Engineer: The target is the bacterial CRISPR type III-B protein Cmr5: MDAPTFENLDLACARVGKTIAERPSKELENLITSALTVLEEQGIYALFLFLKTRGGSGEGEKVTKKIYKFLQQTPQQAPLLPDNADVFTSLQRMAKDLDKLLLARDLVRQTLVYARYHARVPQNSEVRT

The starting antibody Fv is: VH: QVQLVQSGAELKKPGSSVKVSCKASGYTLTYSQINWVKQAPGQGLEWIGRINYNTGNTHYNQDFKDKATLTVDKSTNTAYMELSSLRSEDTAVYYCARDSVLDGEDWGQGTLVTVSS VL: DIQMTQSPSTLSASVGDRVTITCKASENIYSSVSWYQQKPGKAPKLLIYGANDLQTGVPSRFSGSGSGTDFTLTISSLQPDDFATYYCGQDWTQSITFGQGTKVEVK

Backbone model:
């Protein structure tokens, strides 16, 4: 992946991040914060495991579906998870290519950073969702 | 406005085949997966399969594995579904539906395929 | 495959009524359910995704709820435009399955 396509990919991350946090809440913000820690400490496979069952109303599953769909369709020229297998099978196949793995981690990290900002936008920090 | 436009109605004899097209109007189908759905007369919706538009990779409902073949043609911005060995129970309206993480979900208008002797 | 059992199959209602349609999954699908509206001769239209997320452009009188195996679509005050057939669909697995539909017709 080269530098010119990274600028366009940042916009894509911002757009997906916004859709993840269309309904901001403290619960979602906390979930995303925990997800970012899991991603950084344990990697992308662990992130998807963490998200699959987290969140009171299925928020982890919703985040999972958005991120998986994003990686199935991005980058436009060569999507990172190009097959239609289950997410864990797809991740195992991608992990055999270090450049793709590193890009996927960067895209997911940036998307979750944007989503966390959007989850914080209401300044009602005392309200639990 | 962006729309998915499907090919017109088909009247076919048993044993023949048909190829239904699904073309995006107004932009390319990048960032998309295309689902195909069957609706027999008076019946509900049945998922046939899905194709990743950019890679051509497919996933089929097991009931349609030997019936349907999904393809894409990026040069014409078109997805296709081919039905083989047509029988009367294949008479239905067939829909394509686009699923894009960036642009949401769109449905074609449907294509009636009638199989009769 | 995950089966989606939808009820009732037909529902008679008047404008202004609160309408509730249910959908039950044969196994846990978390929140991976969508609700569709279909009018005769038209393609299905997505109303709700993720069990309770309203699709852009869909009136706020439509809402979804539930998680796990039991899901509900609610129309808070039925309008003339809402007489249609409604479907739930799951996509928790890589294979999509739909409920059999609920026809909402004028009383």
């Amino acid at each position: 992946m080269d530098a010119p396509t990274f600028e366009n990919l940042d916009l894509a991350c911002a757009r997906v991040g916004k859709t993840i946090a269309e309904r901001p809440s403290k619960e979602l913000e906390n979930l995303i914060t925990s997800a970012l820690t899991v991603l950084e400490e344990q990697g992308i496979y662990a992130l998807f495991l963490f998200l699959k069952t987290r969140g009171g109303s299925g928020e982890g599953e919703k985040v999972t579906k958005k991120i998986y769909k994003f990686l199935q369709q991005t980058p436009q020229q060569a999507p990172l998870l190009p097959d239609n297998a289950d997410v864990f099978t797809s991740l195992q196949r991608m992990a055999k290519d270090l450049d793709k793995l590193l890009l996927a981690r960067d895209l997911v990290r940036q998307t979750l950073v944007y989503a966390r900002y959007h989850a914080r936008v209401p300044q009602n920090s005392e309200v639990r969702t | 406005q962006v729309q998915l436009v499907q090919s017109g109605a088909e009247l076919k004899k048993p044993g023949s085949s048909v190829k239904v097209s699904c073309k995006a109007s107004g932009y390319t189908l990048t960032y998309s997966q295309i689902n195909w759905v069957k609706q027999a007369p008076g019946q509900g919706l049945e998922w046939i399969g899905r194709i990743n538009y950019n890679t051509g990779n497919t996933h089929y409902n097991q009931d349609f594995k030997d019936k349907a073949t999904l393809t894409v043609d990026k040069s014409t911005n078109t997805a296709y579904m081919e039905l083989s060995s047509l029988r009367s129970e294949d008479t239905a309206v067939y829909y394509c539906a686009r699923d894009s993480v960036l642009d949401g979900e769109d449905w074609g208008q449907g294509t009636l395929v009638t199989v009769s002797s | 495959d995950i089966q989606m059992t939808q009820s009732p199959s037909t529902l008679s209602a008047s404008v202004g009524d609160r309408v509730t349609i249910t959908c039950k999954a044969s196994e846990n699908i978390y929140s991976s359910v969508s609700w569709y509206q279909q009018k005769p001769g038209k393609a299905p239209k997505l109303l709700i995704y993720g069990a309770n997320d309203l699709q852009t452009g869909v009136p706020s009188r439509f809402s979804g709820s539930g998680s796990g195996t039991d899901f509900t679509l609610t129309i808070s005050s039925l309008q003339p435009d809402d007489f249609a057939t409604y479907y739930c669909g799951q996509d928790w697995t890589q294979s999509i399955t739909f409920g059999q539909g609920t026809k909402v017709e004028v009383k």

Where does it sit?

Analyst: It covers target helices bearing R15, E61, K62, K65, K69 and Q73, plus nearby loops, including the stretch from T74 to A85. Numbering is sequential along each chain, not an antibody scheme. Every structure and outcome here is a model's prediction, with no laboratory measurement behind it.

Engineer: In CDR-H2, heavy-chain N57 hydrogen-bonds to the backbone of target P82. What does N57S do?

Analyst: Predicted affinity is essentially unchanged. Serine meets target D83 and hydrogen-bonds with N84, apparently an even trade. The parent sequence, our best so far, stays.

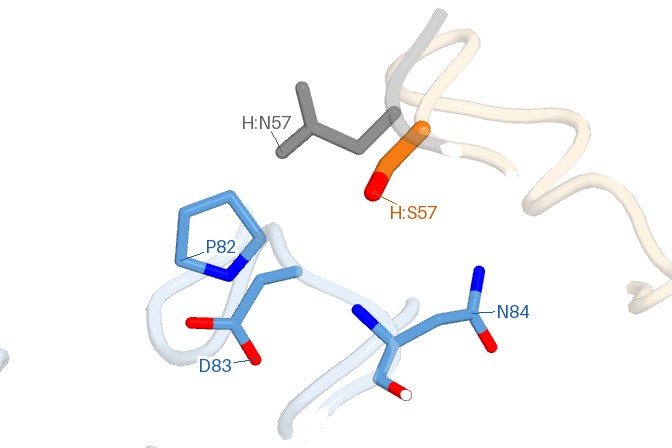
Heavy-chain N57S beside target P82, D83 and N84, with the old side chain gray, the new one orange and target residues blue. Each close-up shows one of several predicted models, with close polar atoms joined by dashes; some don't hold up in repeat predictions, and the text doesn't count them.

Engineer: Light-chain Q94, in CDR-L3, hydrogen-bonds to the backbone of target N84 and A85. And Q94S?

Analyst: It performs like the parent sequence in silico and isn't kept. Serine touches both residues without those bonds, suggesting they are dispensable.

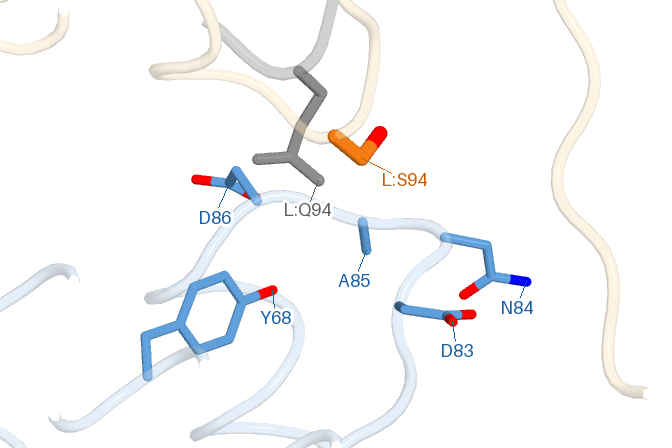
Light-chain Q94S near target D83, N84 and A85.

Engineer: What about light-chain N52G, in CDR-L2? The asparagine hydrogen-bonds to target K62.

Analyst: That variant underperforms in silico. Glycine makes no lasting contact, and the neighboring light-chain G50 loses its backbone bond to K62 too. The asparagine probably helps organize the loop around that lysine.

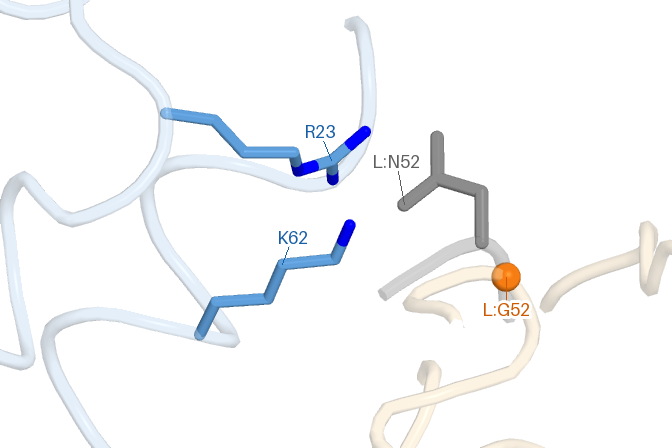
Light-chain N52G with target R23 and K62.

Engineer: Heavy-chain Y31, in CDR-H1, rests against target Q73, T74 and Q76. How does Y31I fare?

Analyst: Predicted affinity decreases sharply, and the model cannot place the antibody reliably. With no contacts to read, I can only infer that branched isoleucine is a poor substitute for a broad, flat ring.

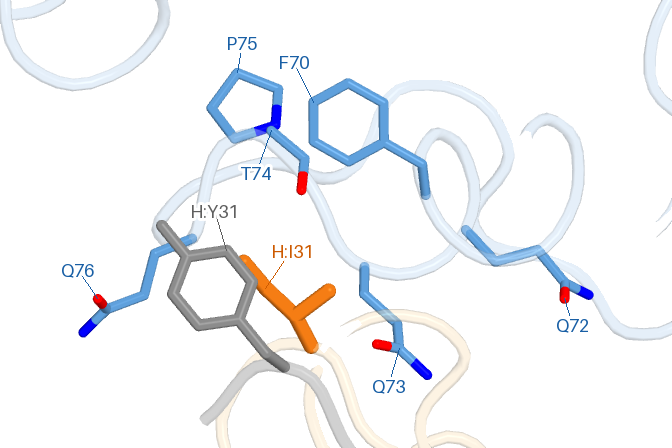
Heavy-chain Y31I overlaid on the parent pose, near target Q73, T74 and Q76.

Engineer: Heavy-chain S100, in CDR-H3, only grazes target K69 and Q73. What happens with S100N?

Analyst: It is computed to be unfavorable. Asparagine just brushes Q73, while heavy-chain D99 loses its packing against K69. The larger side chain may disturb the loop.

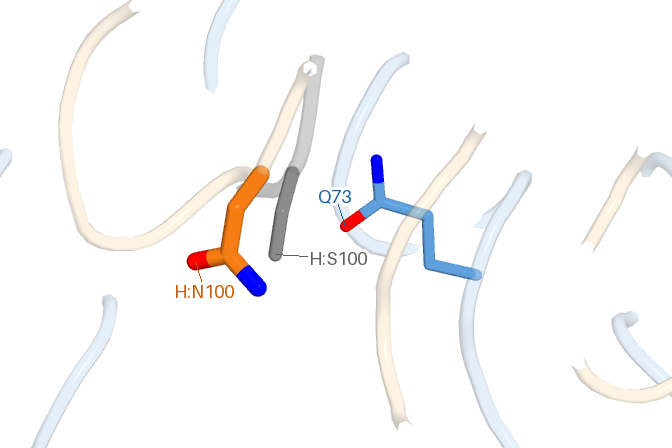
Heavy-chain S100N beside target Q73.

Engineer: In CDR-L1, light-chain S32 hydrogen-bonds to target E61. And S32K?

Analyst: It underperforms badly in silico, yielding no trustworthy docking arrangement. Lysine could in principle pair with E61, but target K65 is also close, so crowding or repulsion may dominate.

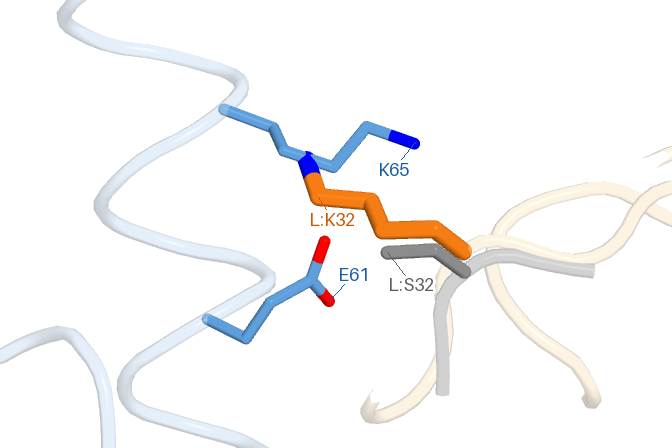
Light-chain S32K overlaid on the parent pose, with target E61 and K65.

Engineer: Back at heavy-chain Y31, against target Q73, T74 and Q76, what does Y31W give?

Analyst: Predicted affinity decreases, though less than with isoleucine. Tryptophan keeps T74 and Q76 but exchanges Q73 for F70. Together, these variants suggest an aromatic ring matters here, with tyrosine the closer fit.

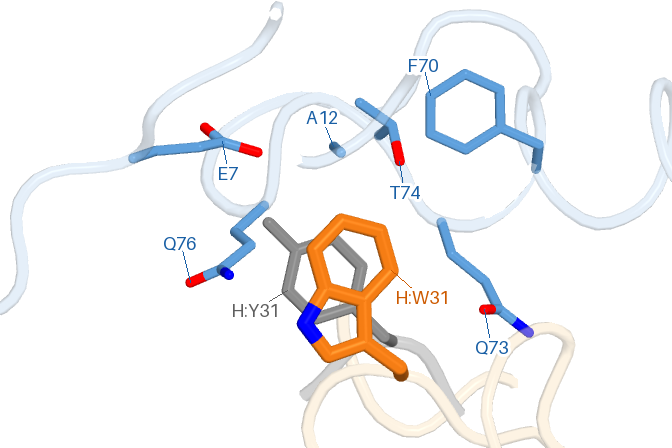
Heavy-chain Y31W among target F70, Q73, T74 and Q76.

Engineer: Light-chain L54, in CDR-L2, has only glancing contact with target R23. What about L54F?

Analyst: The prediction hardly moves, so the parent sequence stands. Phenylalanine finds no consistent target partner, as expected at the rim of an interface.

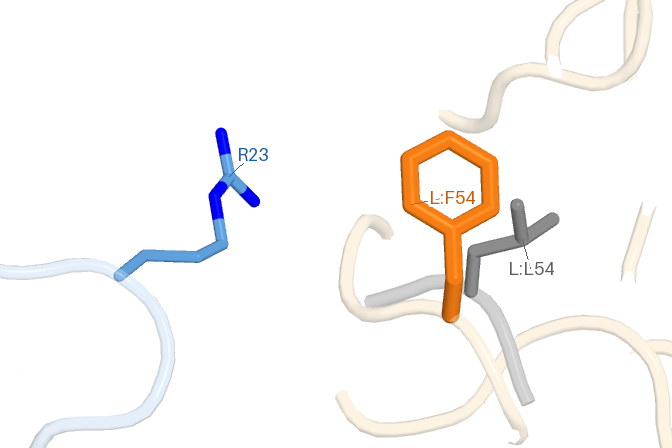
Light-chain L54F near target R23.

Engineer: In CDR-L3, light-chain W92 lies against target K52 and E61. How does W92Y compare?

Analyst: It outperforms in silico and becomes the parent sequence. Tyrosine keeps the E61 contact, while light-chain S32 and D91 gain contacts with target K65, and light-chain S31 bonds to the backbone of target G58. The smaller ring may let these loops settle closer.

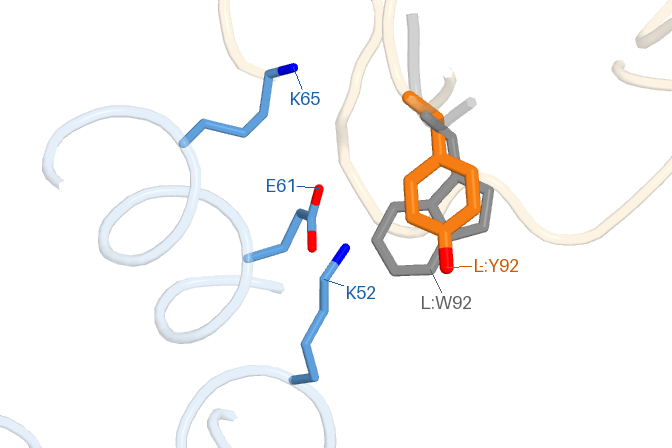
Light-chain W92Y with target K52, E61 and K65.

Engineer: Next door, light-chain D91 forms a salt bridge and a backbone hydrogen bond with target K65. And D91R?

Analyst: That is computed to be strongly unfavorable, and no dependable pose emerges. The likely cause is replacing the lysine's acidic partner with a bulky positive charge.

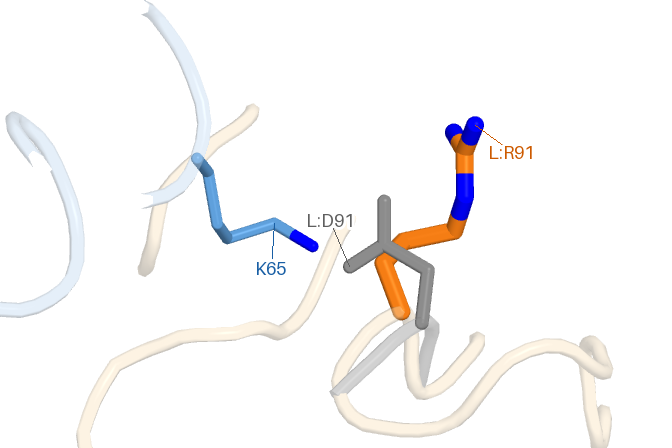
Light-chain D91R overlaid on the parent pose, beside target K65.

Engineer: Light-chain S31 now hydrogen-bonds to the backbone of target G58. What does S31D do?

Analyst: Predicted affinity decreases steeply. Aspartate touches target K62 without a salt bridge, the G58 bond goes, and light-chain D91 loses its backbone bond to target K65. A negative charge may be unwelcome near backbone carbonyls and target E61.

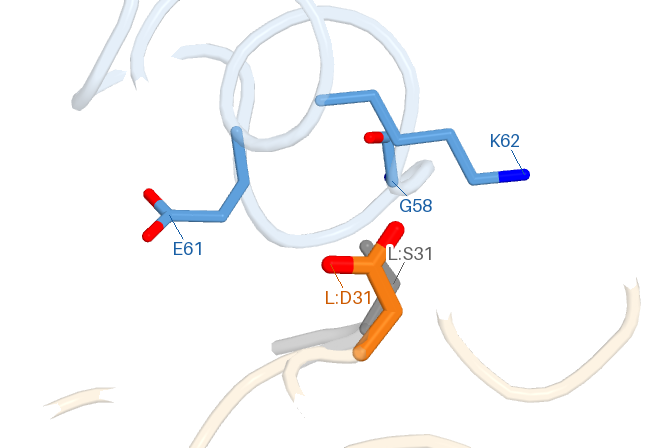
Light-chain S31D near target G58, E61 and K62.

Engineer: Light-chain Y49, a framework residue, hydrogen-bonds to target E22. How about Y49L?

Analyst: The variant underperforms in silico. Leucine has no hydroxyl for E22 and touches target K65 instead. The antibody shifts, and heavy-chain N54, N57 and D99 lose contacts, so the tyrosine may help set its orientation.

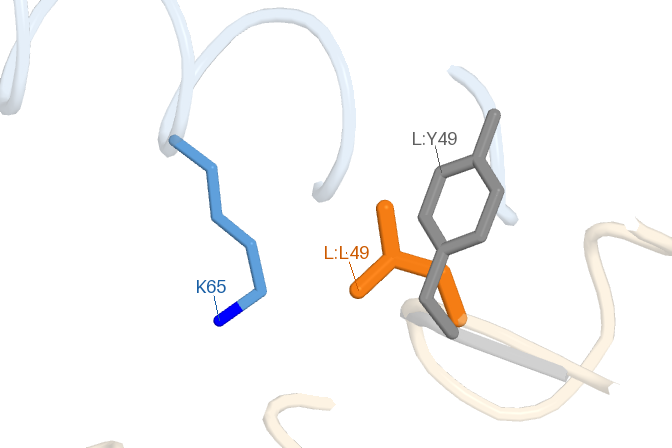
Light-chain Y49L beside target K65, with the parent binder overlaid on the new pose.

Engineer: Heavy-chain Q33, in CDR-H1, just skims target Q72, Q73 and N84. What comes of Q33F?

Analyst: Predicted affinity increases, and this is the new parent sequence. The ring sits against target Q72 and D83, and heavy-chain R50 and N52 gain hydrogen bonds to D83. Some other contacts drop away, but phenylalanine plausibly fills space that glutamine leaves loose.

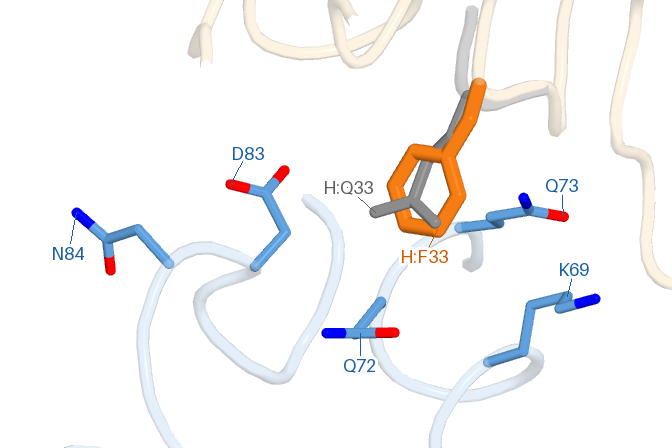
Heavy-chain Q33F among target Q72, Q73, D83 and N84.

Engineer: In this parent, light-chain S31 only lightly touches target G58 and K62. And S31L?

Analyst: It is computed to be neutral and isn't carried forward. Leucine nestles against both residues. Since a larger side chain fits, aspartate's trouble looks more like charge than size.

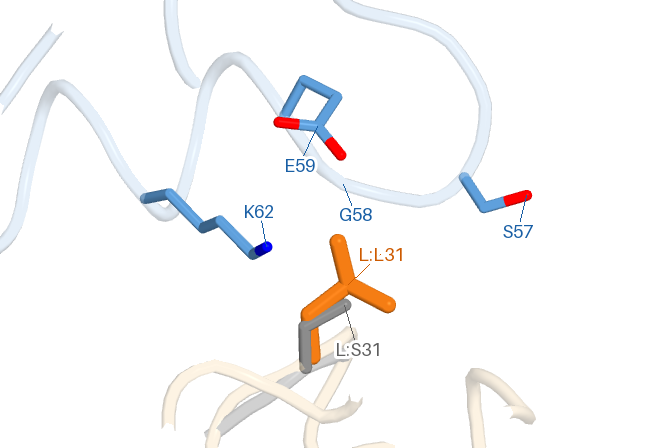
Light-chain S31L with target G58 and K62.

Engineer: Heavy-chain D99, in CDR-H3, forms a salt bridge with target K69 and a backbone hydrogen bond to Q73. What about D99Y?

Analyst: It underperforms by a wide margin in silico. Tyrosine still touches K69, but both polar interactions vanish, and heavy-chain R50 ends up near that lysine. The aspartate probably balances positive charges that otherwise repel.

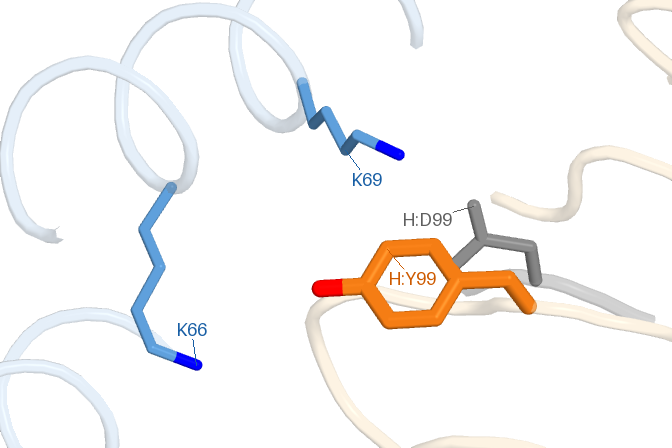
Heavy-chain D99Y near target K66 and K69.

Engineer: In CDR-H2, heavy-chain T55 leans on target P79. How does T55I do?

Analyst: The mutation is computed to be favorable and joins the parent sequence. Isoleucine spans target P79 and P82, whose nonpolar rings likely suit it better than threonine. Heavy-chain R50 and T58 gain bonds to target N84, and heavy-chain N57 regains P82, while the D83 contacts disappear.

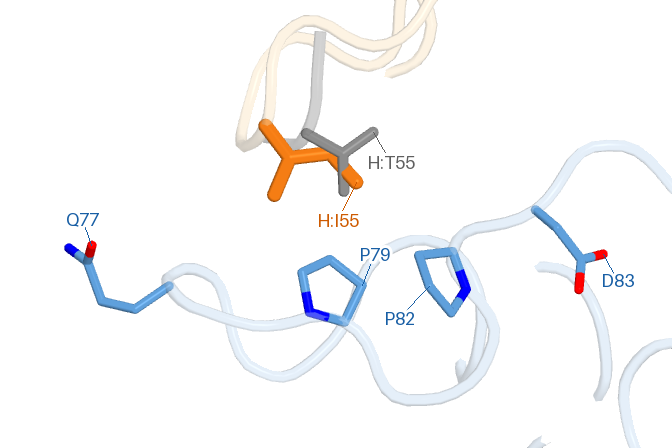
Heavy-chain T55I with target P79, P82 and D83.

Engineer: Heavy-chain F33 now rests against target Q72. What happens with F33E?

Analyst: Predicted affinity decreases, so phenylalanine stays. Glutamate scarcely reaches target Q72 and Q73, much like the original glutamine. The spot seems to prefer a ring to a flexible polar chain.

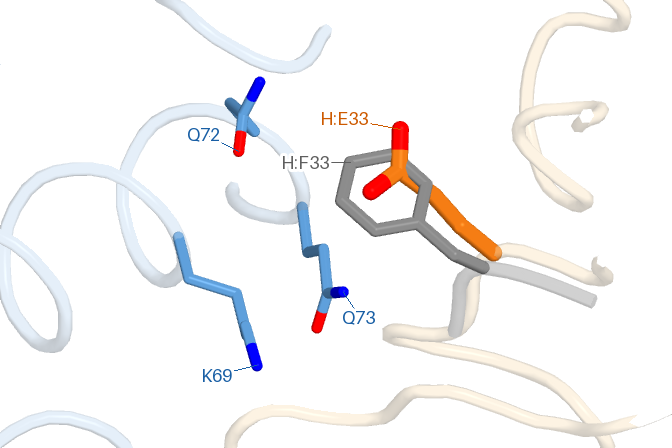
Heavy-chain F33E near target K69, Q72 and Q73.

Engineer: Which design comes out best overall?

Analyst: The one carrying light-chain W92Y and heavy-chain Q33F/T55I. It far outperforms the start in silico, with a confidently modelled interface, in which light-chain Y92 also hydrogen-bonds to target K52. Its sequence is: VH: QVQLVQSGAELKKPGSSVKVSCKASGYTLTYSFINWVKQAPGQGLEWIGRINYNIGNTHYNQDFKDKATLTVDKSTNTAYMELSSLRSEDTAVYYCARDSVLDGEDWGQGTLVTVSS VL: DIQMTQSPSTLSASVGDRVTITCKASENIYSSVSWYQQKPGKAPKLLIYGANDLQTGVPSRFSGSGSGTDFTLTISSLQPDDFATYYCGQDYTQSITFGQGTKVEVK

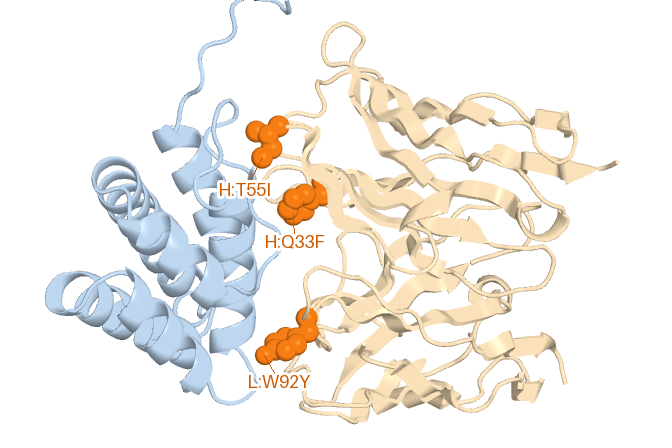
The whole final complex, with the target pale blue, the binder pale orange and side chains that differ from the start as orange spheres.

Engineer: So what does this target want from a binder?

Analyst: The predictions favor acidic partners for its positive charges: light-chain D91 for target K65 and heavy-chain D99 for target K69. Light-chain D53 and heavy-chain D103 form further salt bridges, though no variant probes them. Hydrogen-bonding side chains are favored at light-chain N52 and Y49, facing target K62 and E22.

For packing, they favor tyrosine at heavy-chain 31 against target Q73, T74 and Q76, phenylalanine at heavy-chain 33 against target Q72, isoleucine at heavy-chain 55 across the target prolines, and tyrosine at light-chain 92 against target E61. Heavy-chain 57 and light-chain 54 and 94 appear more forgiving.

They argue against replacing the aspartates that face K65 and K69, putting an acid at light-chain 31 or heavy-chain 33, and enlarging the serines at light-chain 32 and heavy-chain 100.